# A nanobody against a Deinococcus ArsR family regulator

The site on this ArsR family transcriptional regulator from Deinococcus poses a mixed chemical problem. Its helices and neighbouring loops display leucines and methionines among charged side chains, so a binder has to cover greasy surface while accommodating the polar groups around it.

Target: MSPHEQQYARRTARGTLLAHLYRLQDNGLCDPATPRTATRLMLEGLGASGMMPPPDLALNSLRWLEGAGYVTVEWGLDDHTIYESVTLTQKGIDLYESRDARTREPGLLLQPRR

Starting nanobody: QVQLVESGGGLVQAGGSLRLSCAASGSDFSILVMGWYRQAPGKQRDFLAVININGNIYYADSVKGRFTISRDNAKNTAYLQMNSLKVEDTAVYYCAAIVGVRDFDVYWGQGTQVTVSS

Residues are numbered sequentially along each chain, not by an antibody scheme. All structures and binding outcomes here were computed, and none was measured in the laboratory. Each step applied one or more swaps to the parent, meaning the best design up to that point.

## CDR2 and CDR3 along the helices

Step 1 put glutamate in place of the binder's Asn52, which lay against the target's Gly45. The verdict was a predicted loss. The variant had no reliable binding pose; possibly the new acid sat too close to the target's Glu44.

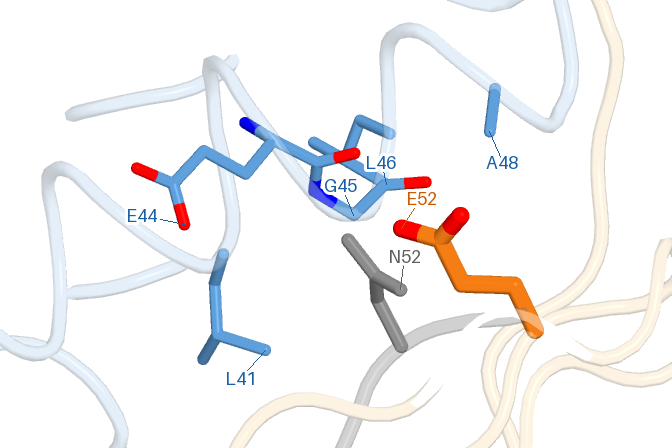
Glutamate in place of Asn52 near the target's Leu41, Glu44 and Gly45, with the old side chain gray, the new one orange and target residues blue. Here and below, any dashes link polar atoms that lie close in one sampled model; the description keeps to bonds found in a majority of the models.

Step 2 combined methionine in place of Asn56, aspartate in place of Arg102 and serine in place of Asp105. Asn56 had grazed the target's Glu44 and Arg102 its Met51, while Asp105 had no steady partner. Modelling suggested that the binder lost affinity. Its placement became uncertain, and no single swap could be blamed.

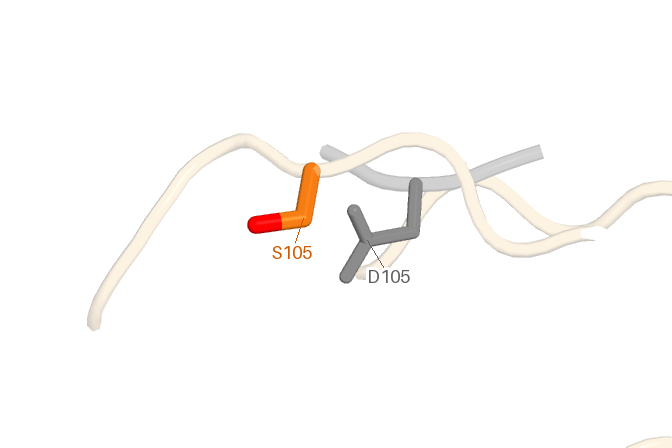
Serine in place of Asp105, with no target residue near enough to draw.

Step 3 made one of those swaps alone: aspartate in place of Arg102, at the CDR3 fringe beside the target's Met51. Against the parent, this lowered predicted affinity. No dependable pose emerged, which so faint an original contact did not explain.

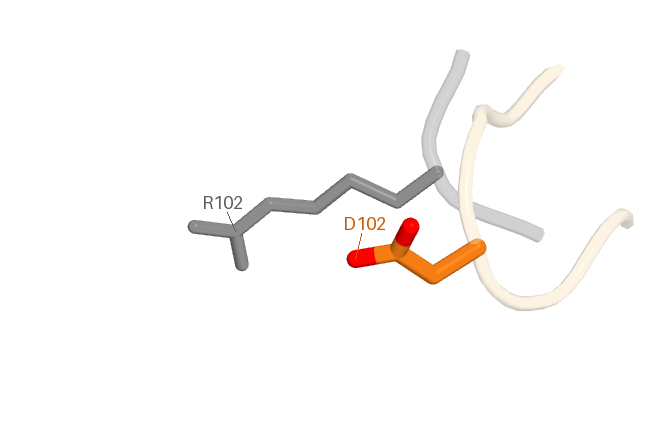
Aspartate in place of Arg102, with no target residue within drawing range.

Step 4 put lysine in place of CDR3's Phe104, whose ring nestled among the target's His20, Arg23, Leu24 and Leu46. It came out as a computed loss, with no trustworthy complex. Lysine probably replaced the ring's broad nonpolar face poorly, and it would have brought positive charge near Arg23.

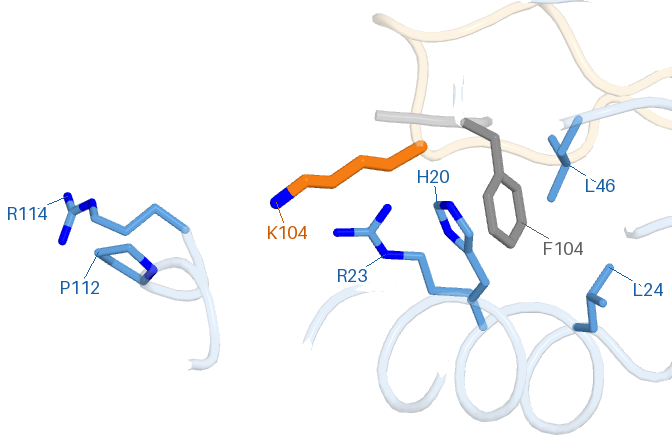
Lysine in place of Phe104, overlaid on the earlier pose near the target's His20, Arg23, Leu24 and Leu46.

## The surface around the target's Leu41 and Met42

Step 5 introduced asparagine in place of Val33, leucine in place of Tyr58 and threonine in place of Val106. On the target, Val33 had touched Gly45, and Val106 had touched Asn27 and Leu29. Tyr58 had hydrogen-bonded to Thr37 and leaned on Thr37, Ala38 and Leu41. The model indicated weaker binding and could not settle on a pose. Making two nonpolar contacts polar may have mattered, as may losing the tyrosine.

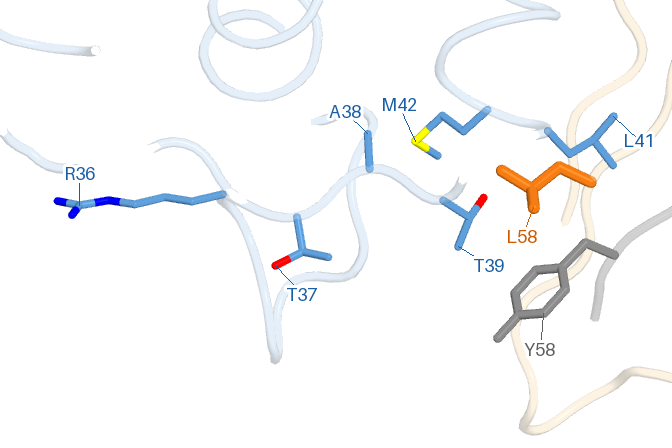
Leucine in place of Tyr58 near the target's Thr37, Ala38 and Leu41.

Step 6 put isoleucine in place of Tyr58, the CDR2 residue over the target's Thr37, Ala38 and Leu41. Predicted affinity fell below the parent's, and the pose was unresolved. Like leucine, isoleucine offered no polar group, which may have suited this partly polar edge badly.

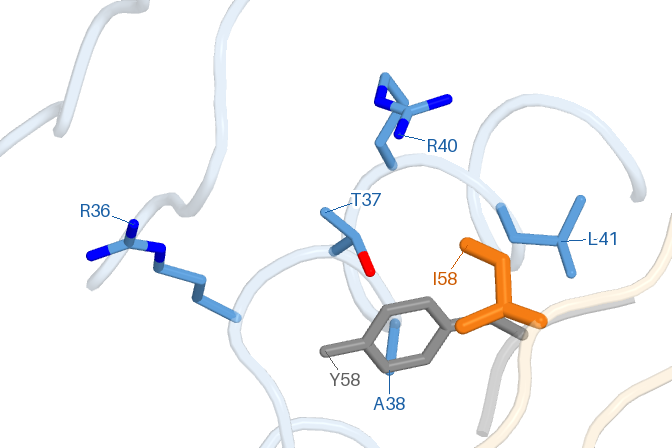
Isoleucine in place of Tyr58 beside the target's Arg36, Thr37, Ala38 and Leu41.

Step 7 put lysine in place of Asn56, which just brushed the target's Glu44. The computed verdict was a loss. A salt bridge might have seemed available, but no credible pose supported one, and the contacts left the cause open.

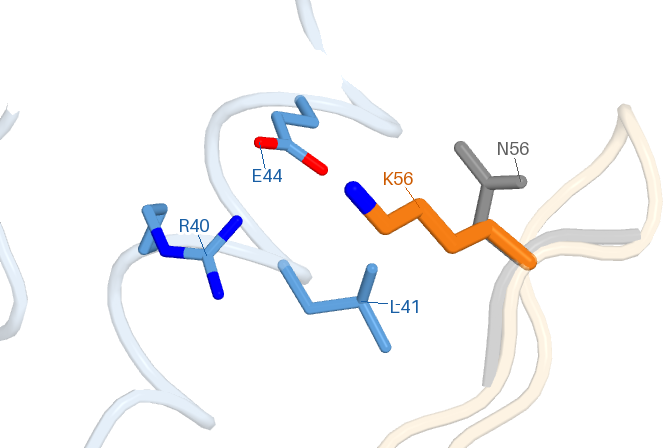
Lysine in place of Asn56, laid onto the earlier pose by the target's Arg40, Leu41 and Glu44.

Step 8 brought phenylalanine in place of Val33, lysine in place of Val101 and aspartate in place of Arg102. CDR1's Val33 had rested on the target's Gly45, and the two CDR3 residues had skimmed its Met51. Modelling suggested a large gain in affinity, and this design became the parent.

Phe33 reached the target's Leu29 and Met42, while Lys101 and Asp102 stayed marginal. The binder's Leu32 gained the target's Ser49 and Met51, and its Val50 gained Ala38. Its Ile53 left Ala48, and its Tyr58 lost both Leu41 and the hydrogen bond to Thr37. A ring covering nonpolar surface was the likeliest cause, since Asp102 alone had fared poorly, but this step did not separate the swaps.

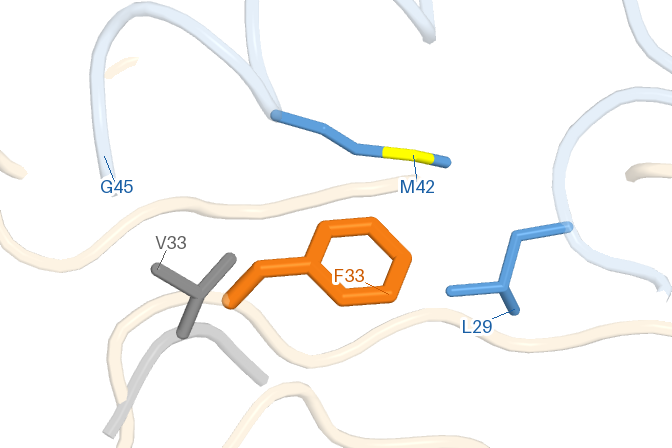
Phenylalanine in place of Val33 with the target's Leu29, Met42 and Gly45.

## CDR3 and the target's leucines

Step 9 used phenylalanine in place of Asn56, glutamine in place of Phe104 and threonine in place of Val106. In this parent, Asn56 touched the target's Leu41 and hydrogen-bonded to Glu44. Phe104 had added Met51 to its earlier partners, plus a backbone hydrogen bond to Arg23, and Val106 still met Asn27 and Leu29. Predicted affinity dropped far below that baseline, and the binder could not be placed with confidence. Lost hydrogen bonding and lost nonpolar contact could both have contributed.

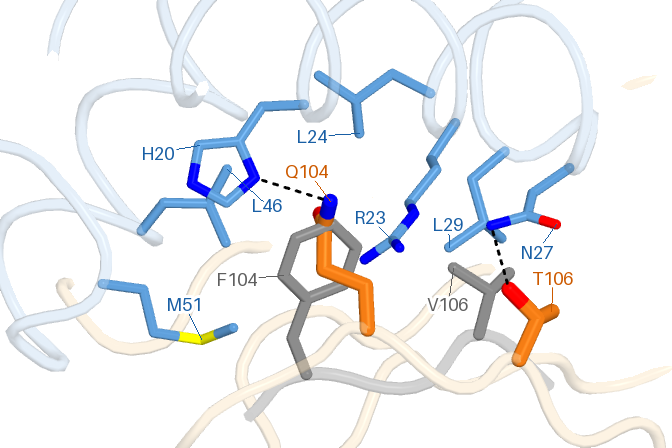
Glutamine in place of Phe104 and threonine in place of Val106 near the target's His20, Arg23, Leu24, Asn27 and Leu29.

Step 10 put isoleucine in place of Val106, against the target's Asn27 and Leu29. The verdict was a large predicted loss, with no reliable pose. One added carbon may have been too much for a snug site, though no structure confirmed a clash.

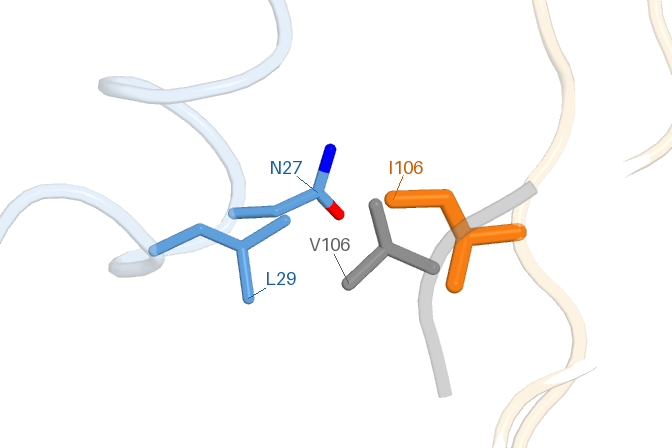
Isoleucine in place of Val106 beside the target's Asn27 and Leu29.

Step 11 combined leucine in place of Ile57, valine in place of Ile98 and isoleucine in place of Phe104. Ile57 had grazed the target's Leu41, Ile98 had spanned its Leu24, Leu29 and Met42, and Phe104 had occupied the patch by Arg23. Modelling suggested that affinity declined.

Leu57 remained peripheral, Val98 kept only Leu24, and Ile104 lost Leu24 and the backbone bond to Arg23. The binder's Phe33 picked up Leu24, but its Leu32 lost Met51, its Asn56 lost Leu41, and its Asn52 lost a hydrogen bond to Glu44. The smaller CDR3 side chains probably underfilled the interface.

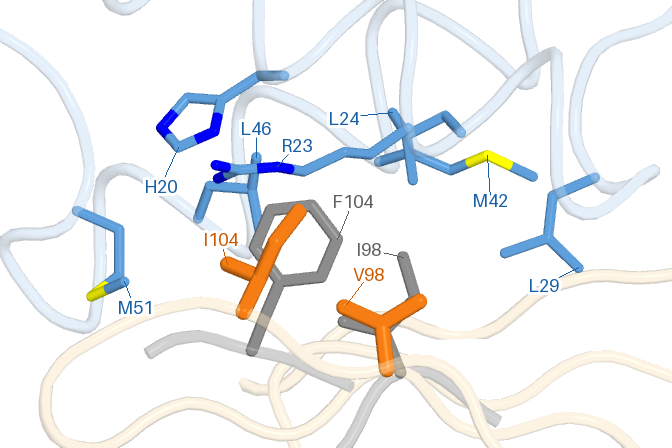
Isoleucine in place of Phe104 and valine in place of Ile98 among the target's Arg23, Leu24, Leu29, Met42 and Leu46.

Step 12 put phenylalanine in place of Ile98, between the target's Leu24, Leu29 and Met42. Relative to the parent, computed affinity fell sharply and the pose became indeterminate. With valine reaching less surface and phenylalanine perhaps too bulky, this position appeared to select for size.

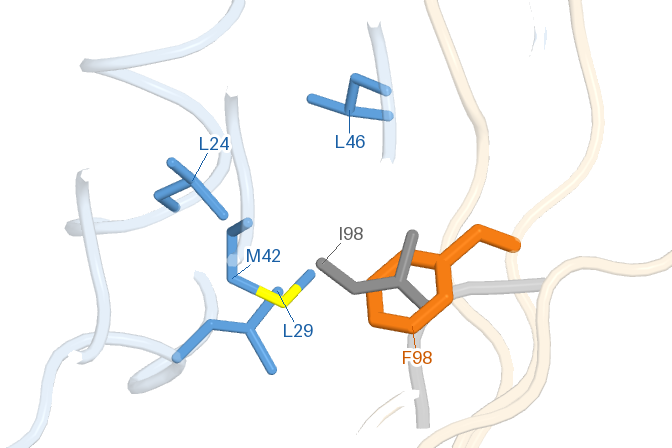
Phenylalanine in place of Ile98 among the target's Leu24, Leu29, Met42 and Leu46.

Step 13 put leucine in place of Phe104, which contacted the target's His20, Arg23, Leu24, Leu46 and Met51. This was a large predicted loss, without a dependable complex. Hydrophobicity alone seemed insufficient, and the flat ring probably mattered. The contacts did not explain why the isoleucine variant in step 11 had held a pose.

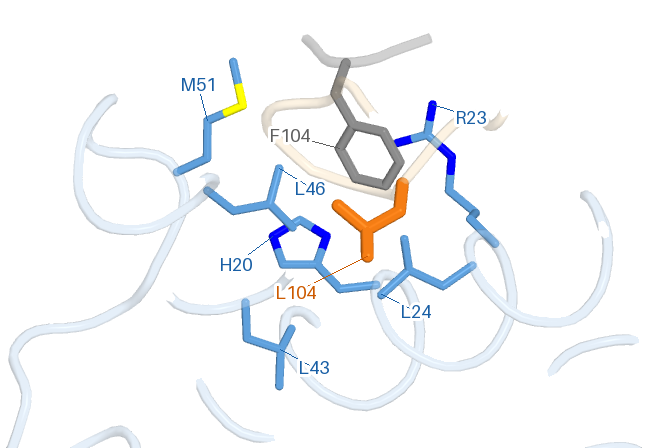
Leucine in place of Phe104, superimposed on the earlier pose near the target's His20, Arg23, Leu24 and Leu46.

## CDR1 and the flanks of the site

Step 14 put isoleucine in place of Phe33, which lay on the target's Leu29 and Met42. The model pointed to much weaker binding. Ile33 sat on the target's Gly45, as valine originally had. The binder's Val50 traded Ala38 for Met42, its Ile53 regained Ala48, and its Leu32 lost Ser49 and Met51. This return toward the starting arrangement supported the ring's importance in step 8.

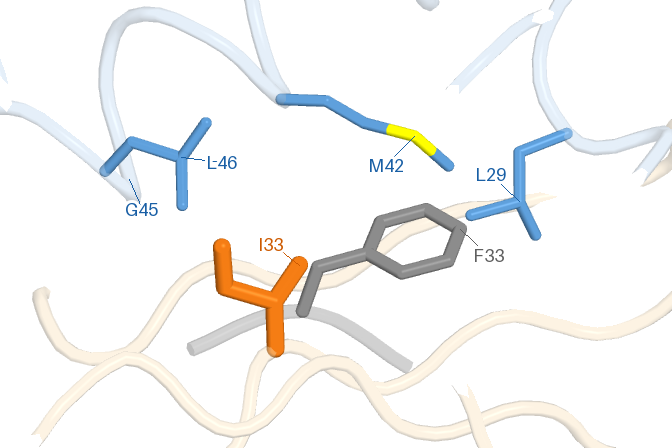
Isoleucine in place of Phe33 with the target's Leu29, Met42 and Gly45.

Step 15 introduced phenylalanine in place of Leu32, glutamate in place of Phe104 and glutamine in place of Asp105. Leu32 had covered the target's Gly45, Leu46, Ser49 and Met51, Phe104 had filled its usual patch, and Asp105 had formed a salt bridge with the target's Arg114. Predicted affinity ended far below the parent's, and no convincing pose remained. Crowding, a buried charge or the lost salt bridge could each have been responsible.

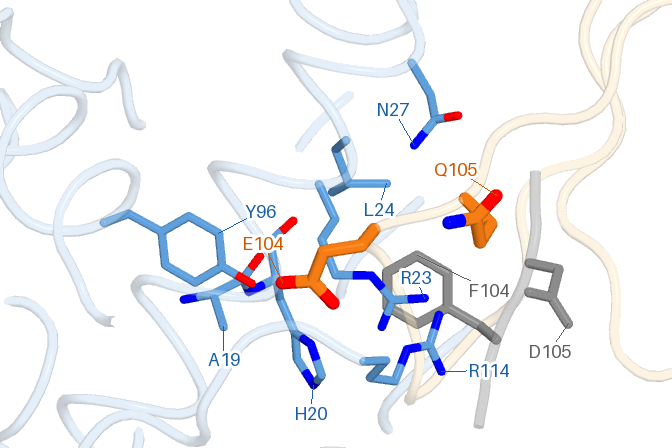
Glutamate in place of Phe104 and glutamine in place of Asp105, overlaid on the earlier pose near the target's His20, Arg23, Leu24 and Arg114.

Step 16 put aspartate in place of Tyr58, which by then rested on the target's Pro35 and Thr37. The verdict was a large predicted gain, and the swap was carried into a new parent.

Asp58 formed a salt bridge with the target's Arg36, despite lying near the like-charged Glu84. The binder's Phe33 and Asn52 gained the target's Leu41, its Phe47 moved from Pro35 to Arg36, and its Leu32 lost Met51. Charge pairing probably supplied what leucine and isoleucine could not, although those had been tried on a different parent.

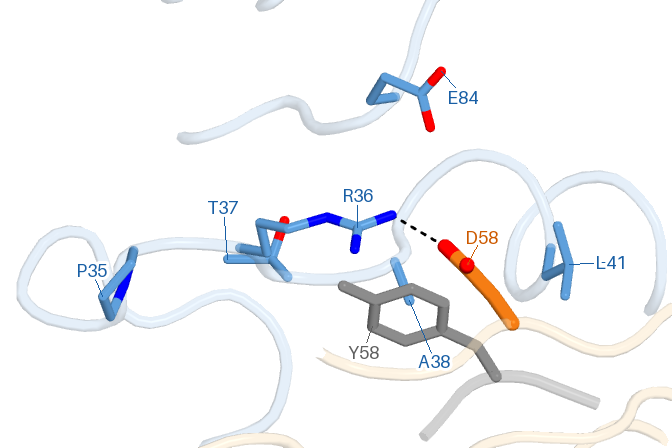
Aspartate in place of Tyr58 near the target's Arg36, Thr37, Leu41 and Glu84.

Step 17 put tyrosine in place of Phe33, now against the target's Leu41 and Met42. Modelling suggested that the binder roughly retained its affinity, and the parent stayed. Tyr33 kept Met42 but not Leu41. The ring apparently still served, with no evident benefit from the hydroxyl.

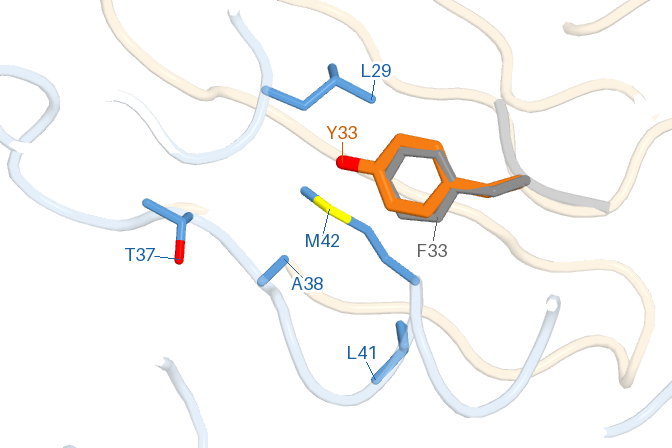
Tyrosine in place of Phe33 near the target's Leu41 and Met42.

Step 18 put leucine in place of the same Phe33, over the target's Leu41 and Met42. Compared with the parent, this greatly lowered predicted affinity. Leu33 moved to the target's Gly45 and Leu46, while the binder's Leu32 lost both of those and Ser49. The binder's Tyr37 gained a hydrogen bond to the Leu29 backbone and its Asp58 touched Leu41, evidently without compensating. Like valine and isoleucine, leucine seemed unable to hold the seat on Met42.

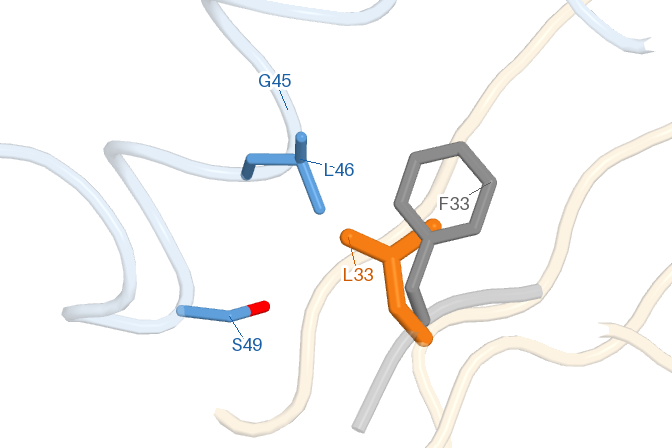
Leucine in place of Phe33, with the old binder laid onto the new pose by the target's Gly45, Leu46 and Ser49.

## What the target wants

The best design came from step 16, with a confidently modelled interface and far better predicted binding than the start. It carried Phe33, Asp58, Lys101 and Asp102.

Final nanobody: QVQLVESGGGLVQAGGSLRLSCAASGSDFSILFMGWYRQAPGKQRDFLAVININGNIDYADSVKGRFTISRDNAKNTAYLQMNSLKVEDTAVYYCAAIVGKDDFDVYWGQGTQVTVSS

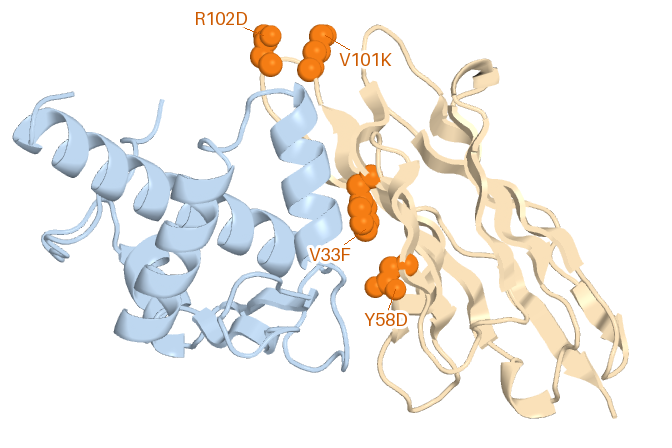
The final complex, with the target pale blue, the binder pale orange and side chains differing from the start as orange spheres.

The predictions favored an aromatic ring at binder position 33, phenylalanine or tyrosine, over the target's Met42. They also favored phenylalanine at 104, against the target's His20, Arg23, Leu24, Leu46 and Met51. Around these rings they preferred closely fitted aliphatic side chains: Ile98 on the target's Leu24, Leu29 and Met42, and Val106 on its Asn27 and Leu29.

At the polar rim, the models favored aspartate at 58 facing the target's Arg36, and keeping Asn52 and Asn56, which both hydrogen-bonded to its Glu44. The binder's Asp103 paired with the target's Arg23, and its framework residues Tyr37, Phe47 and Trp108 covered the target's loops, but none of these was varied. Lys101 and Asp102 had no demonstrated benefit of their own.

The predictions argued against aliphatic side chains at 33, 58 or 104, charge at 104, extra bulk at 98 or 106, and longer charged replacements for the asparagines at 52 and 56.